# Side-chain replacements in a minibinder against a Cytophagales ATPase

The surface covered on the target, an ATPase from Cytophagales, consisted of aromatic and aliphatic side chains from a helix and nearby strands and loops, bordered by aspartate, glutamate and serine residues. The binder was a helical miniprotein of 94 residues. All structures and binding effects described here were computed, not measured, and may be mistaken.

Target sequence: MIKNTFTADFEINASPKMLYPYLNTAGGLAQWFADDVTLDGDKNFLFFWDDSEIKAKVAGQRSNVYVKYEFIDEDEEPSYIEFKLEVNELTEATFLVVTDHSSNFDDEELFEMWEQMVSSLKEIVGG

Starting binder sequence: GDDDDEGLSVAEVKARLAAAETPEEALRLIVNLQENNPGAAVILIQLQKIATPDDPALRRRFSEAMKGKDKEEAIARYEAAKAEDEAEEERRRQ

This is the structural model for those sequences.
């Protein structure tokens, strides 16, 4: 199955240091991304939405820069989501760049789904 | 032209979910998408929520179905969960 790599960026009025714990910790992700988030004994992330559970490993991270979650499933090509923080060097505006490599979708509804989830994060951090 | 069901957009799926006359019709749409996009868990969960508004029992059946590794297993899991729910309801009526 061939997947698209969907990417969208969202300006957030908060520093990378403020934002990063909401991207790389179970407690932070549970505030906006999933209904609950826990870690198993191998440091894999377990994301819960209602009764649905998704398991992911951290495929890469760099403090205050990015974190990449690779889903643990039986898919031939690994699916992943990456959260990356970019700062415009001239304006110092912070952008959350979301990469979703999990489906062959690439339409406006996928952007709107991500925009809605990110809007919850914006409300938490004040911008 | 006519693309196969692998060519559906999220918007098209949402429209077909709104037109679905039965939960089983909606489930088949979501399970078919899952088979074609097995790693799209976040997207599939959002579609599941759209398909099961204000119906926690149905949402649980859909969640159970989506644990299936292919379409056939997903449908079997759904039917088993439905049968268990119906048996529980029958016990409560007695």
């Amino acid at each position: 199955m061939i997947k698209n790599t969907f990417t969208a960026d969202f300006e957030i009025n908060a520093s990378p240091k403020m934002l990063y714990p909401y991207l790389n910790t179970a407690g932070g992700l549970a505030q906006w991304f999933a209904d609950d988030v826990t870690l198993d004994g191998d440091k894999n992330f377990l994301f819960f939405w209602d009764d649905s559970e998704i398991k992911a490993k951290v495929a890469g991270q760099r403090s205050n820069v990015y974190v990449k979650y690779e889903f643990i499933d039986e898919d031939e090509e690994p699916s992943y989501i990456e959260f990356k923080l970019e700062v415009n060097e001239l304006t110092e505006a912070t952008f959350l760049v979301v990469t979703d490599h999990s489906s062959n979708f690439d339409d406006e509804e996928l952007f709107e789904m991500w925009e809605q989830m990110v809007s919850s994060l914006k409300e938490i951090v004040g911008g | 032209g006519d693309d196969d069901d692998e060519g559906l957009s999220v918007a098209e799926v949402k429209a077909r979910l709104a037109a679905a006359e039965t939960p089983e019709e909606a489930l088949r749409l979501i399970v078919n998408l899952q088979e074609n996009n097995p790693g799209a868990a976040v997207i599939l969960i959002q579609l599941q929520k759209i398909a099961t508004p204000d119906d926690p029992a149905l949402r649980r059946r859909f969640s159970e179905a989506m644990k299936g590794k292919d379409k056939e297993e997903a449908i079997a899991r759904y039917e088993a969960a439905k049968a268990e729910d119906e048996a529980e309801e029958e016990r409560r009526r007695q």

In the starting model, binder helix 3 lay across the hydrophobic patch, helices 1 and 2 met the region around target Phe105, and helix 4 faced target Asp50 and Asp51. Every replacement was made in the binder, and each mutant was compared with its parent, the best design up to that point.

(1) Gln48 in helix 3, which only grazed target Ser52, was replaced by Tyr. Against the target, this made for a worse predicted binder, and the parent was kept. No reliable pose was obtained, and the marginal original contact did not explain the loss.

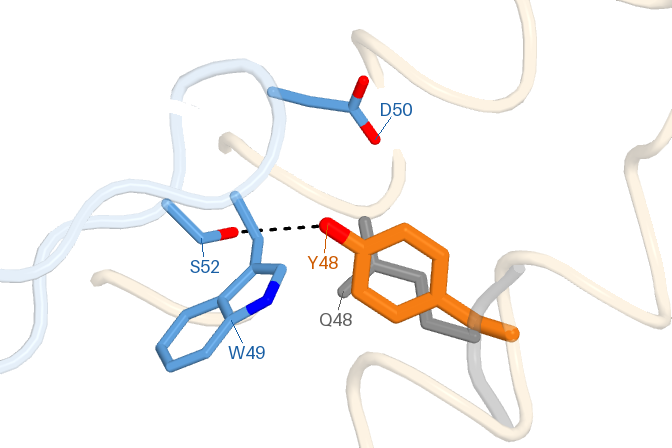
Gln48 to Tyr near target Trp49, Asp50 and Ser52, with the old side chain in gray, the new one in orange and target residues in blue. Throughout, dashed lines are the polar contacts of just the one model drawn; the text counts only contacts that most of the models share.

(2) Ala40, in the loop before helix 3, was changed to Thr. The alanine lay against target Ser102 and Ser103 and shared a backbone hydrogen bond with the former. The mutant showed poorer predicted binding and was discarded. It could not be placed with confidence, perhaps because a branched side chain hindered the close approach of the two backbones.

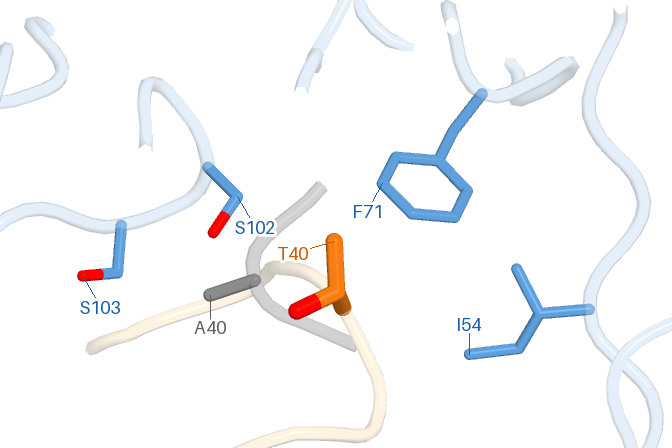
Ala40 to Thr, with target Ile54, Phe71, Ser102 and Ser103.

(3) Gly39, whose backbone hydrogen-bonded to target Asp75 from the same loop, was replaced by Ala. According to the structural model, this decreased binding, so glycine was retained. The bound arrangement became uncertain. The loop may have needed either the small size of glycine or its unusual backbone freedom.

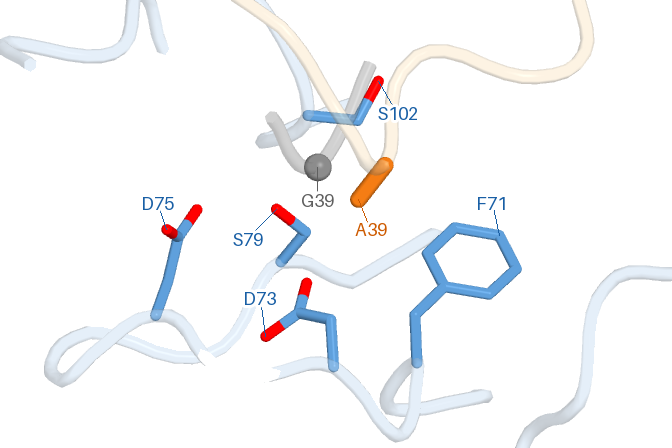
Gly39 to Ala, with target Asp73, Asp75 and Ser79.

(4) Ile43 in helix 3, which rested on target Phe105 and Leu110, was shortened to Ala. The computed verdict was detrimental, and the parent stood. No well-defined complex emerged. A methyl group was probably too small to fill the space between these hydrophobic target residues.

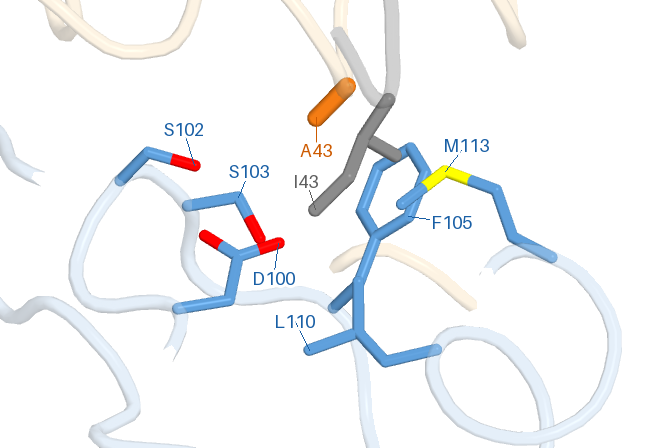
Ile43 to Ala, with target Phe105, Leu110 and Met113.

(5) Ala41 to Leu in helix 3 was combined with Arg59 to Lys in helix 4. The alanine touched target Ile54, and the arginine formed a salt bridge with target Asp50. The pair made for a worse predicted binder and was dropped. Without a dependable pose the effects could not be separated, although lysine preserved the charge and leucine was the larger change in shape.

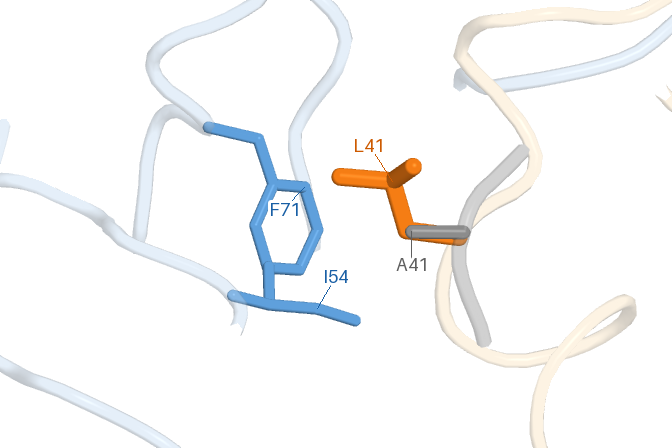
Ala41 to Leu, with target Ile54 and Phe71.

(6) Ala41, the contact for target Ile54, was next replaced by His alone. This mutant showed far better predicted binding and became the parent. His41 lay against target Ile54 and Phe71 and hydrogen-bonded to target Asp73. Binder Val42 also reached target Trp114, while binder Ile45 left target Ile54. The imidazole probably suited this border of the patch by offering both a flat face for packing and a nitrogen for the carboxylate.

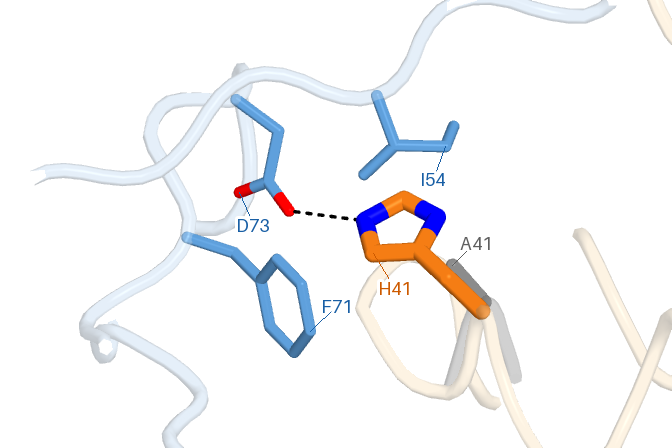
Ala41 to His, with target Ile54, Phe71 and Asp73.

(7) Gly7 to Asp, in the N-terminal loop, was paired with Ile43 to Leu. The glycine brushed target Asn104, and the isoleucine met target Phe105 and Leu110. In the model, the pair left binding essentially unaffected, and the parent was kept. Asp7 found no stable partner, while Leu43 touched target Phe105 and Met113, and binder Val10 and Leu47 lost that methionine. Position 43 apparently tolerated another aliphatic residue of equal size.

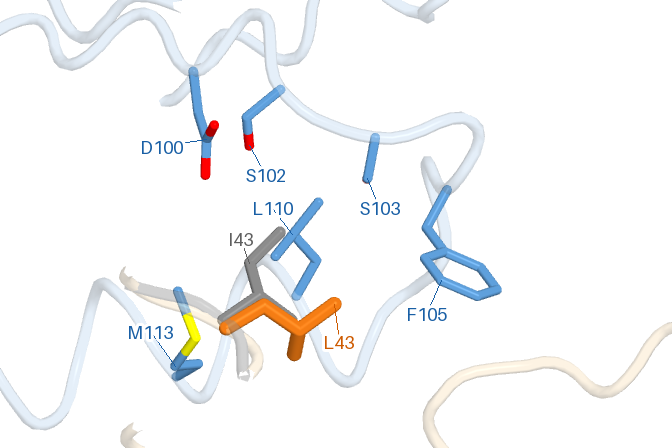
Ile43 to Leu, with target Phe105, Leu110 and Met113.

(8) Gln46 in helix 3, which lay on target Met113 and Met117, was replaced by Met. The computed effect was inconsequential, and glutamine stayed. Met46 kept both contacts and added target Gln116, but the salt bridge from binder Arg59 to target Asp50 disappeared. The glutamine may already have supplied most of the useful packing.

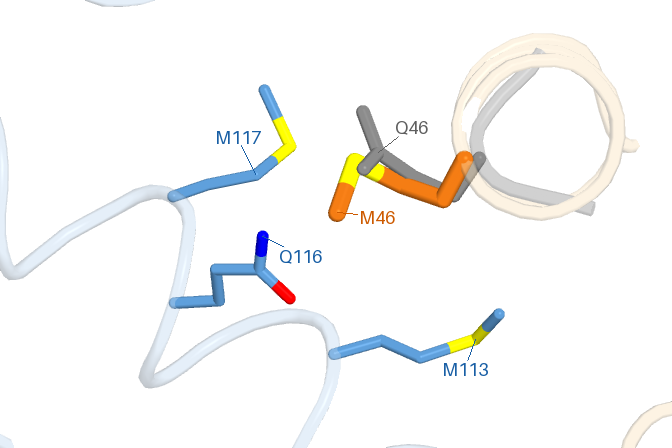
Gln46 to Met, with target Met113, Gln116 and Met117.

(9) Val10 to Leu in helix 1 accompanied Arg59 to Lys. The valine contacted target Phe105, Glu109 and Met113, and the arginine paired with target Asp50. Together they made for a better predicted binder, and both were carried forward. Leu10 added target Leu110 and a backbone hydrogen bond to target Asp107, while Lys59 maintained the salt bridge. Fuller hydrophobic packing was a plausible cause, though neither replacement was tested alone.

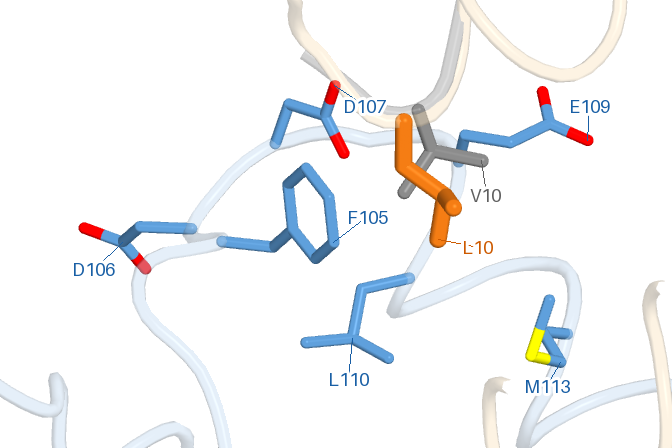
Val10 to Leu, with target Phe105, Asp107, Glu109, Leu110 and Met113.

(10) Gly39 to Tyr was combined with Ile43 to His. In the new parent, the glycine backbone bonded to target Ser79, and the isoleucine sat against target Leu110 and Met113. The mutant showed much poorer predicted binding and was rejected. It gave no trustworthy pose. A bulky ring in the loop, a polar ring on the hydrophobic patch, or both could have been responsible.

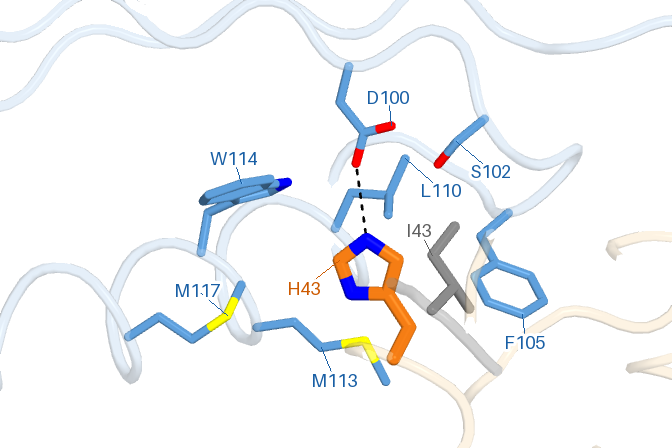
Ile43 to His, with target Phe105, Leu110, Met113 and Trp114.

(11) Lys14 in helix 1, salt-bridged to target Glu109, was changed to Glu. According to the structural model, the charge reversal decreased binding, and lysine was retained. Glu14 made no persistent contact with the target, consistent with an attractive ion pair having given way to two repelling carboxylates.

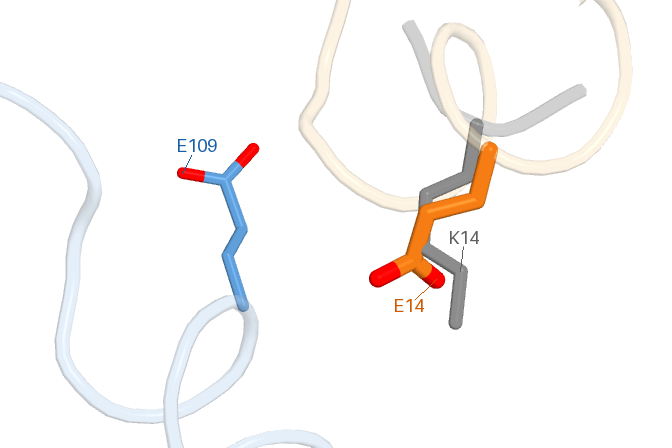
Lys14 to Glu, with target Glu109.

(12) Leu10 was returned to Val, and Ser63 in helix 4 was replaced by Tyr. The leucine contacted target Phe105, Glu109, Leu110 and Met113, while the serine touched target Asp51 and hydrogen-bonded to target Ser52. The computed verdict was detrimental, and neither change was kept. Val10 no longer reached target Leu110, Tyr63 made contact without the hydrogen bond, and binder Lys49 lost a salt bridge to target Asp50. Any of these losses could have contributed.

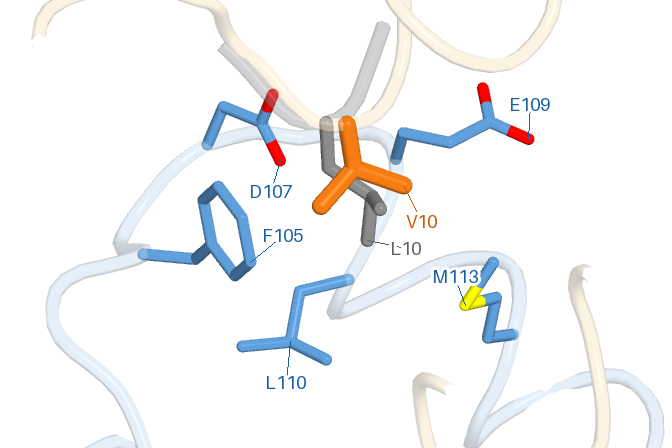
Leu10 to Val, with target Phe105, Glu109, Leu110 and Met113.

(13) Ser63 to Tyr was then paired with Leu8 to Val in the N-terminal loop. The serine bonded to target Ser52, and the leucine only skimmed target Phe105. This made for a worse predicted binder, leaving the parent in place. Val8 remained peripheral, and Tyr63 spread over target Asp51, Ser52 and Glu53. The hydrogen bond and the binder Lys49 salt bridge were again missing, which suggested tyrosine as the shared cause.

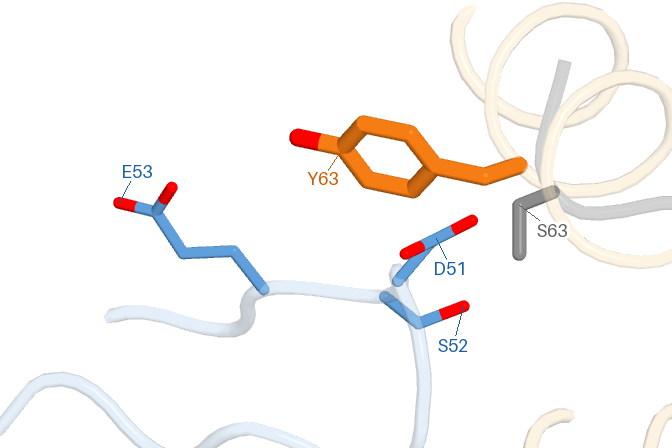
Ser63 to Tyr, with target Asp51, Ser52 and Glu53.

(14) Gly39 to Ser and Ile43 to Phe altered the residues meeting target Ser79 and the target Leu110–Met113 surface, respectively. The mutant showed poorer predicted binding and was set aside. Ser39 nevertheless hydrogen-bonded to target Asp73, Asp75 and Ser79, and Phe43 added target Phe105 and Glu109. These contacts did not explain the decline, although binder Leu33 and Ala40 lost packing with target Phe105 and Ser102, respectively, hinting that the larger residues displaced their neighbors.

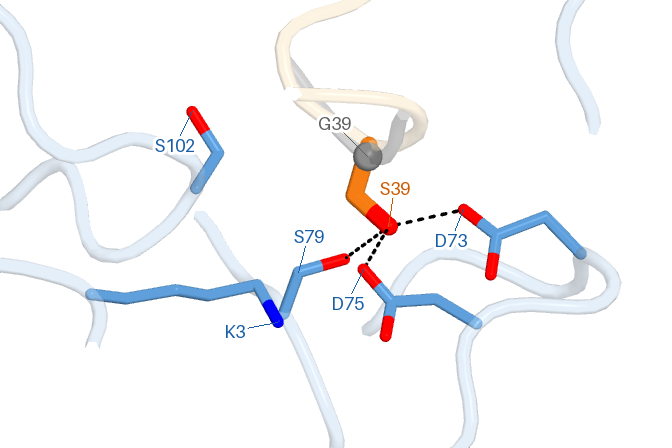
Gly39 to Ser, with target Asp73, Asp75 and Ser79.

(15) Gly39 to His was combined with Ser63 to Glu, at positions hydrogen-bonded to target Ser79 and Ser52, respectively. In the model, the pair greatly decreased binding, and it was not adopted. The binder could not be positioned reliably. Histidine may have crowded the loop, and glutamate may have been repelled by target Asp50 and Asp51.

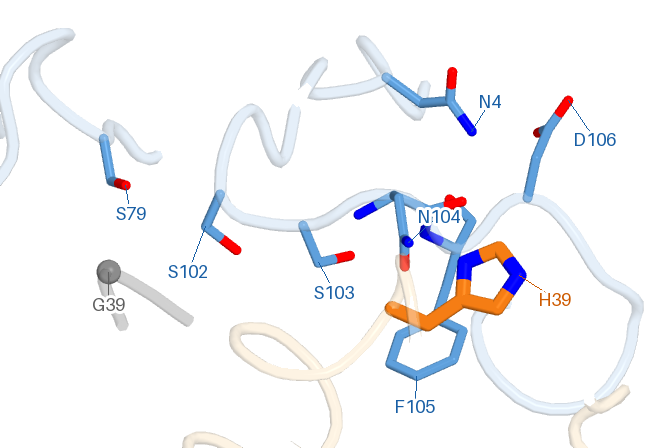
Gly39 to His, with the mutant superimposed on the parent's pose near target Ser79, Ser102 and Ser103.

(16) Leu33 to Val in helix 2 was paired with Ile45 to Ala in helix 3. The original residues rested on target Phe105 and Trp49, respectively. The computed verdict was beneficial, and this mutant became the parent. Both smaller residues kept their partners. Binder Asn37 and Gln48 gained hydrogen bonds to target Asn104 and Asp50, respectively, and binder Val42 met target Trp49. Reduced bulk may have let the binder settle more closely, but the contribution of each replacement was unresolved.

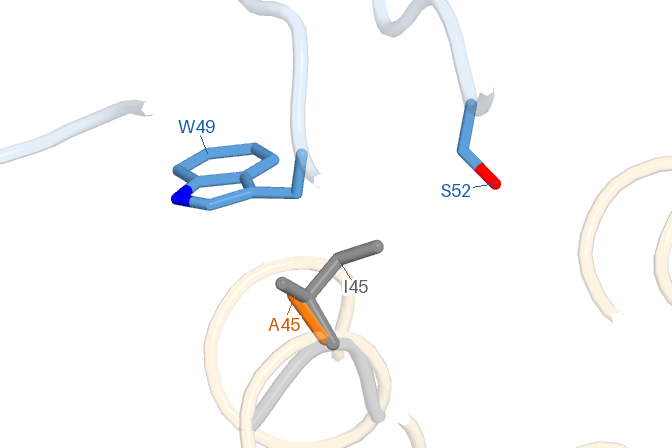
Ile45 to Ala, with target Trp49 and Ser52.

(17) Pro38 to Leu, in the loop before helix 3, accompanied Ile43 to Trp. The proline touched target Asp75, and the isoleucine lay among target Phe105, Leu110 and Met113. These made for a far worse predicted binder and were discarded. No convincing pose was found. The indole was possibly too large for the site, and removing proline may have loosened the loop.

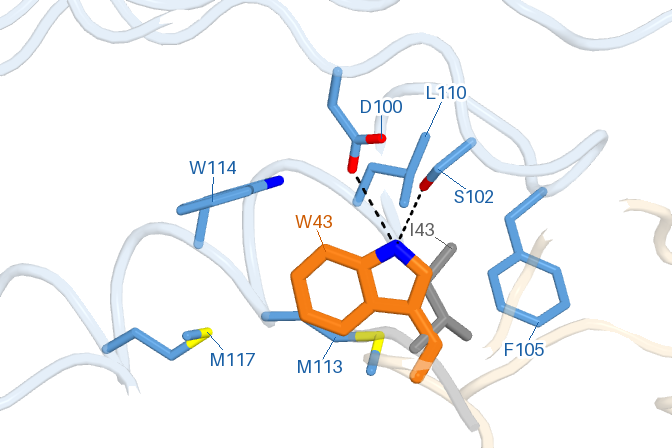
Ile43 to Trp, with target Phe105, Leu110, Met113 and Trp114.

(18) Two loop replacements, Ser9 to Thr and Asn37 to Gly, were made together. The serine contacted target Asp107, while the asparagine touched target Ser103 and hydrogen-bonded to the backbone and side chain of target Asn104. The mutant showed much poorer predicted binding, and the parent stood. Its placement was uncertain. Removal of the amide was a likely factor, though an effect of threonine could not be excluded.

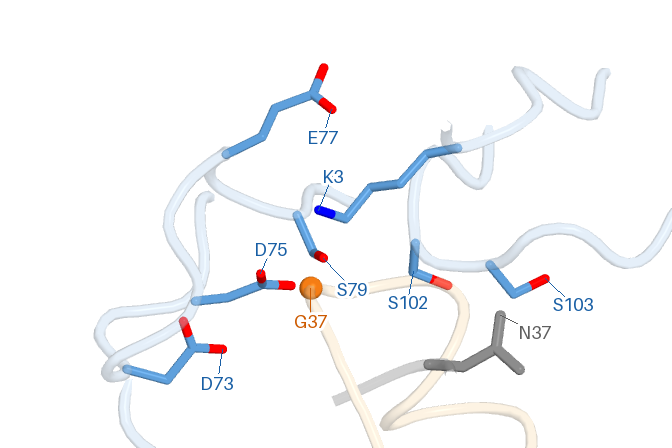
Asn37 to Gly, with the mutant superimposed on the parent's pose near target Asp75, Ser102 and Ser103.

(19) Arg60 to Lys and Ser63 to Met were combined in helix 4. The arginine scarcely reached target Asp51, whereas the serine hydrogen-bonded to the backbone of target Asp51 and Ser52 and to the latter's hydroxyl. According to the structural model, the pair sharply decreased binding, and it was rejected. Lys60 had no lasting contact, Met63 touched only target Asp50, and binder Lys59 lost its salt bridge to that residue. The serine hydroxyl had probably held helix 4 in position.

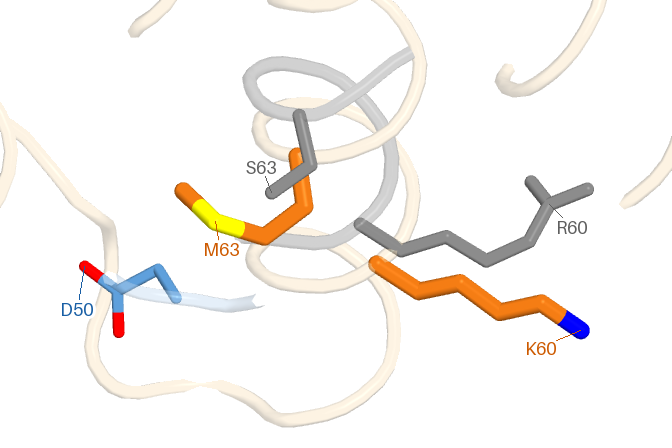
Ser63 to Met and Arg60 to Lys near target Asp50, with the parent superimposed on the mutant's pose.

The best design overall was mutant 16, which carried Val10 to Leu, Leu33 to Val, Ala41 to His, Ile45 to Ala and Arg59 to Lys. Its predicted binding was far better than that of the starting design, and its interface was modelled with confidence.

Final binder sequence: GDDDDEGLSLAEVKARLAAAETPEEALRLIVNVQENNPGAHVILAQLQKIATPDDPALKRRFSEAMKGKDKEEAIARYEAAKAEDEAEEERRRQ

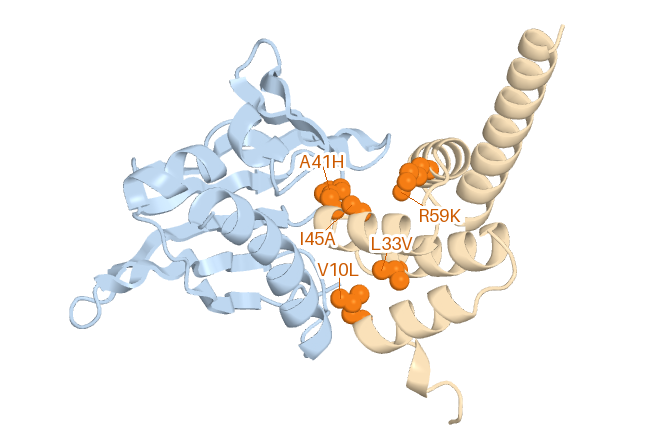
The final complex, with the target in pale blue, the binder in pale orange and side chains differing from the start as orange spheres.

For this target, the predictions favored a hydrophobic center of moderately sized aliphatic residues: binder Leu10, Val33 and Ile43 around target Phe105, and binder Val42 and Ala45 against target Trp49. Position 43 appeared to accept Leu but not Ala, and mutants with a ring there fared worse, always alongside a second replacement. At position 41, the predictions strongly favored histidine, which combined packing on target Ile54 and Phe71 with a hydrogen bond to target Asp73.

Around that center, they favored glycine at binder position 39, compact hydrogen-bonding side chains at 37 (Asn) and 63 (Ser), and positive charges at 14 and 59, opposite target Glu109 and Asp50. They argued against a negative charge at 14, Thr at 40, Tyr at 48 and any of the side chains tried at 39. On evidence from double mutants only, they also disfavored enlarging binder Ser63 or removing the amide of binder Asn37.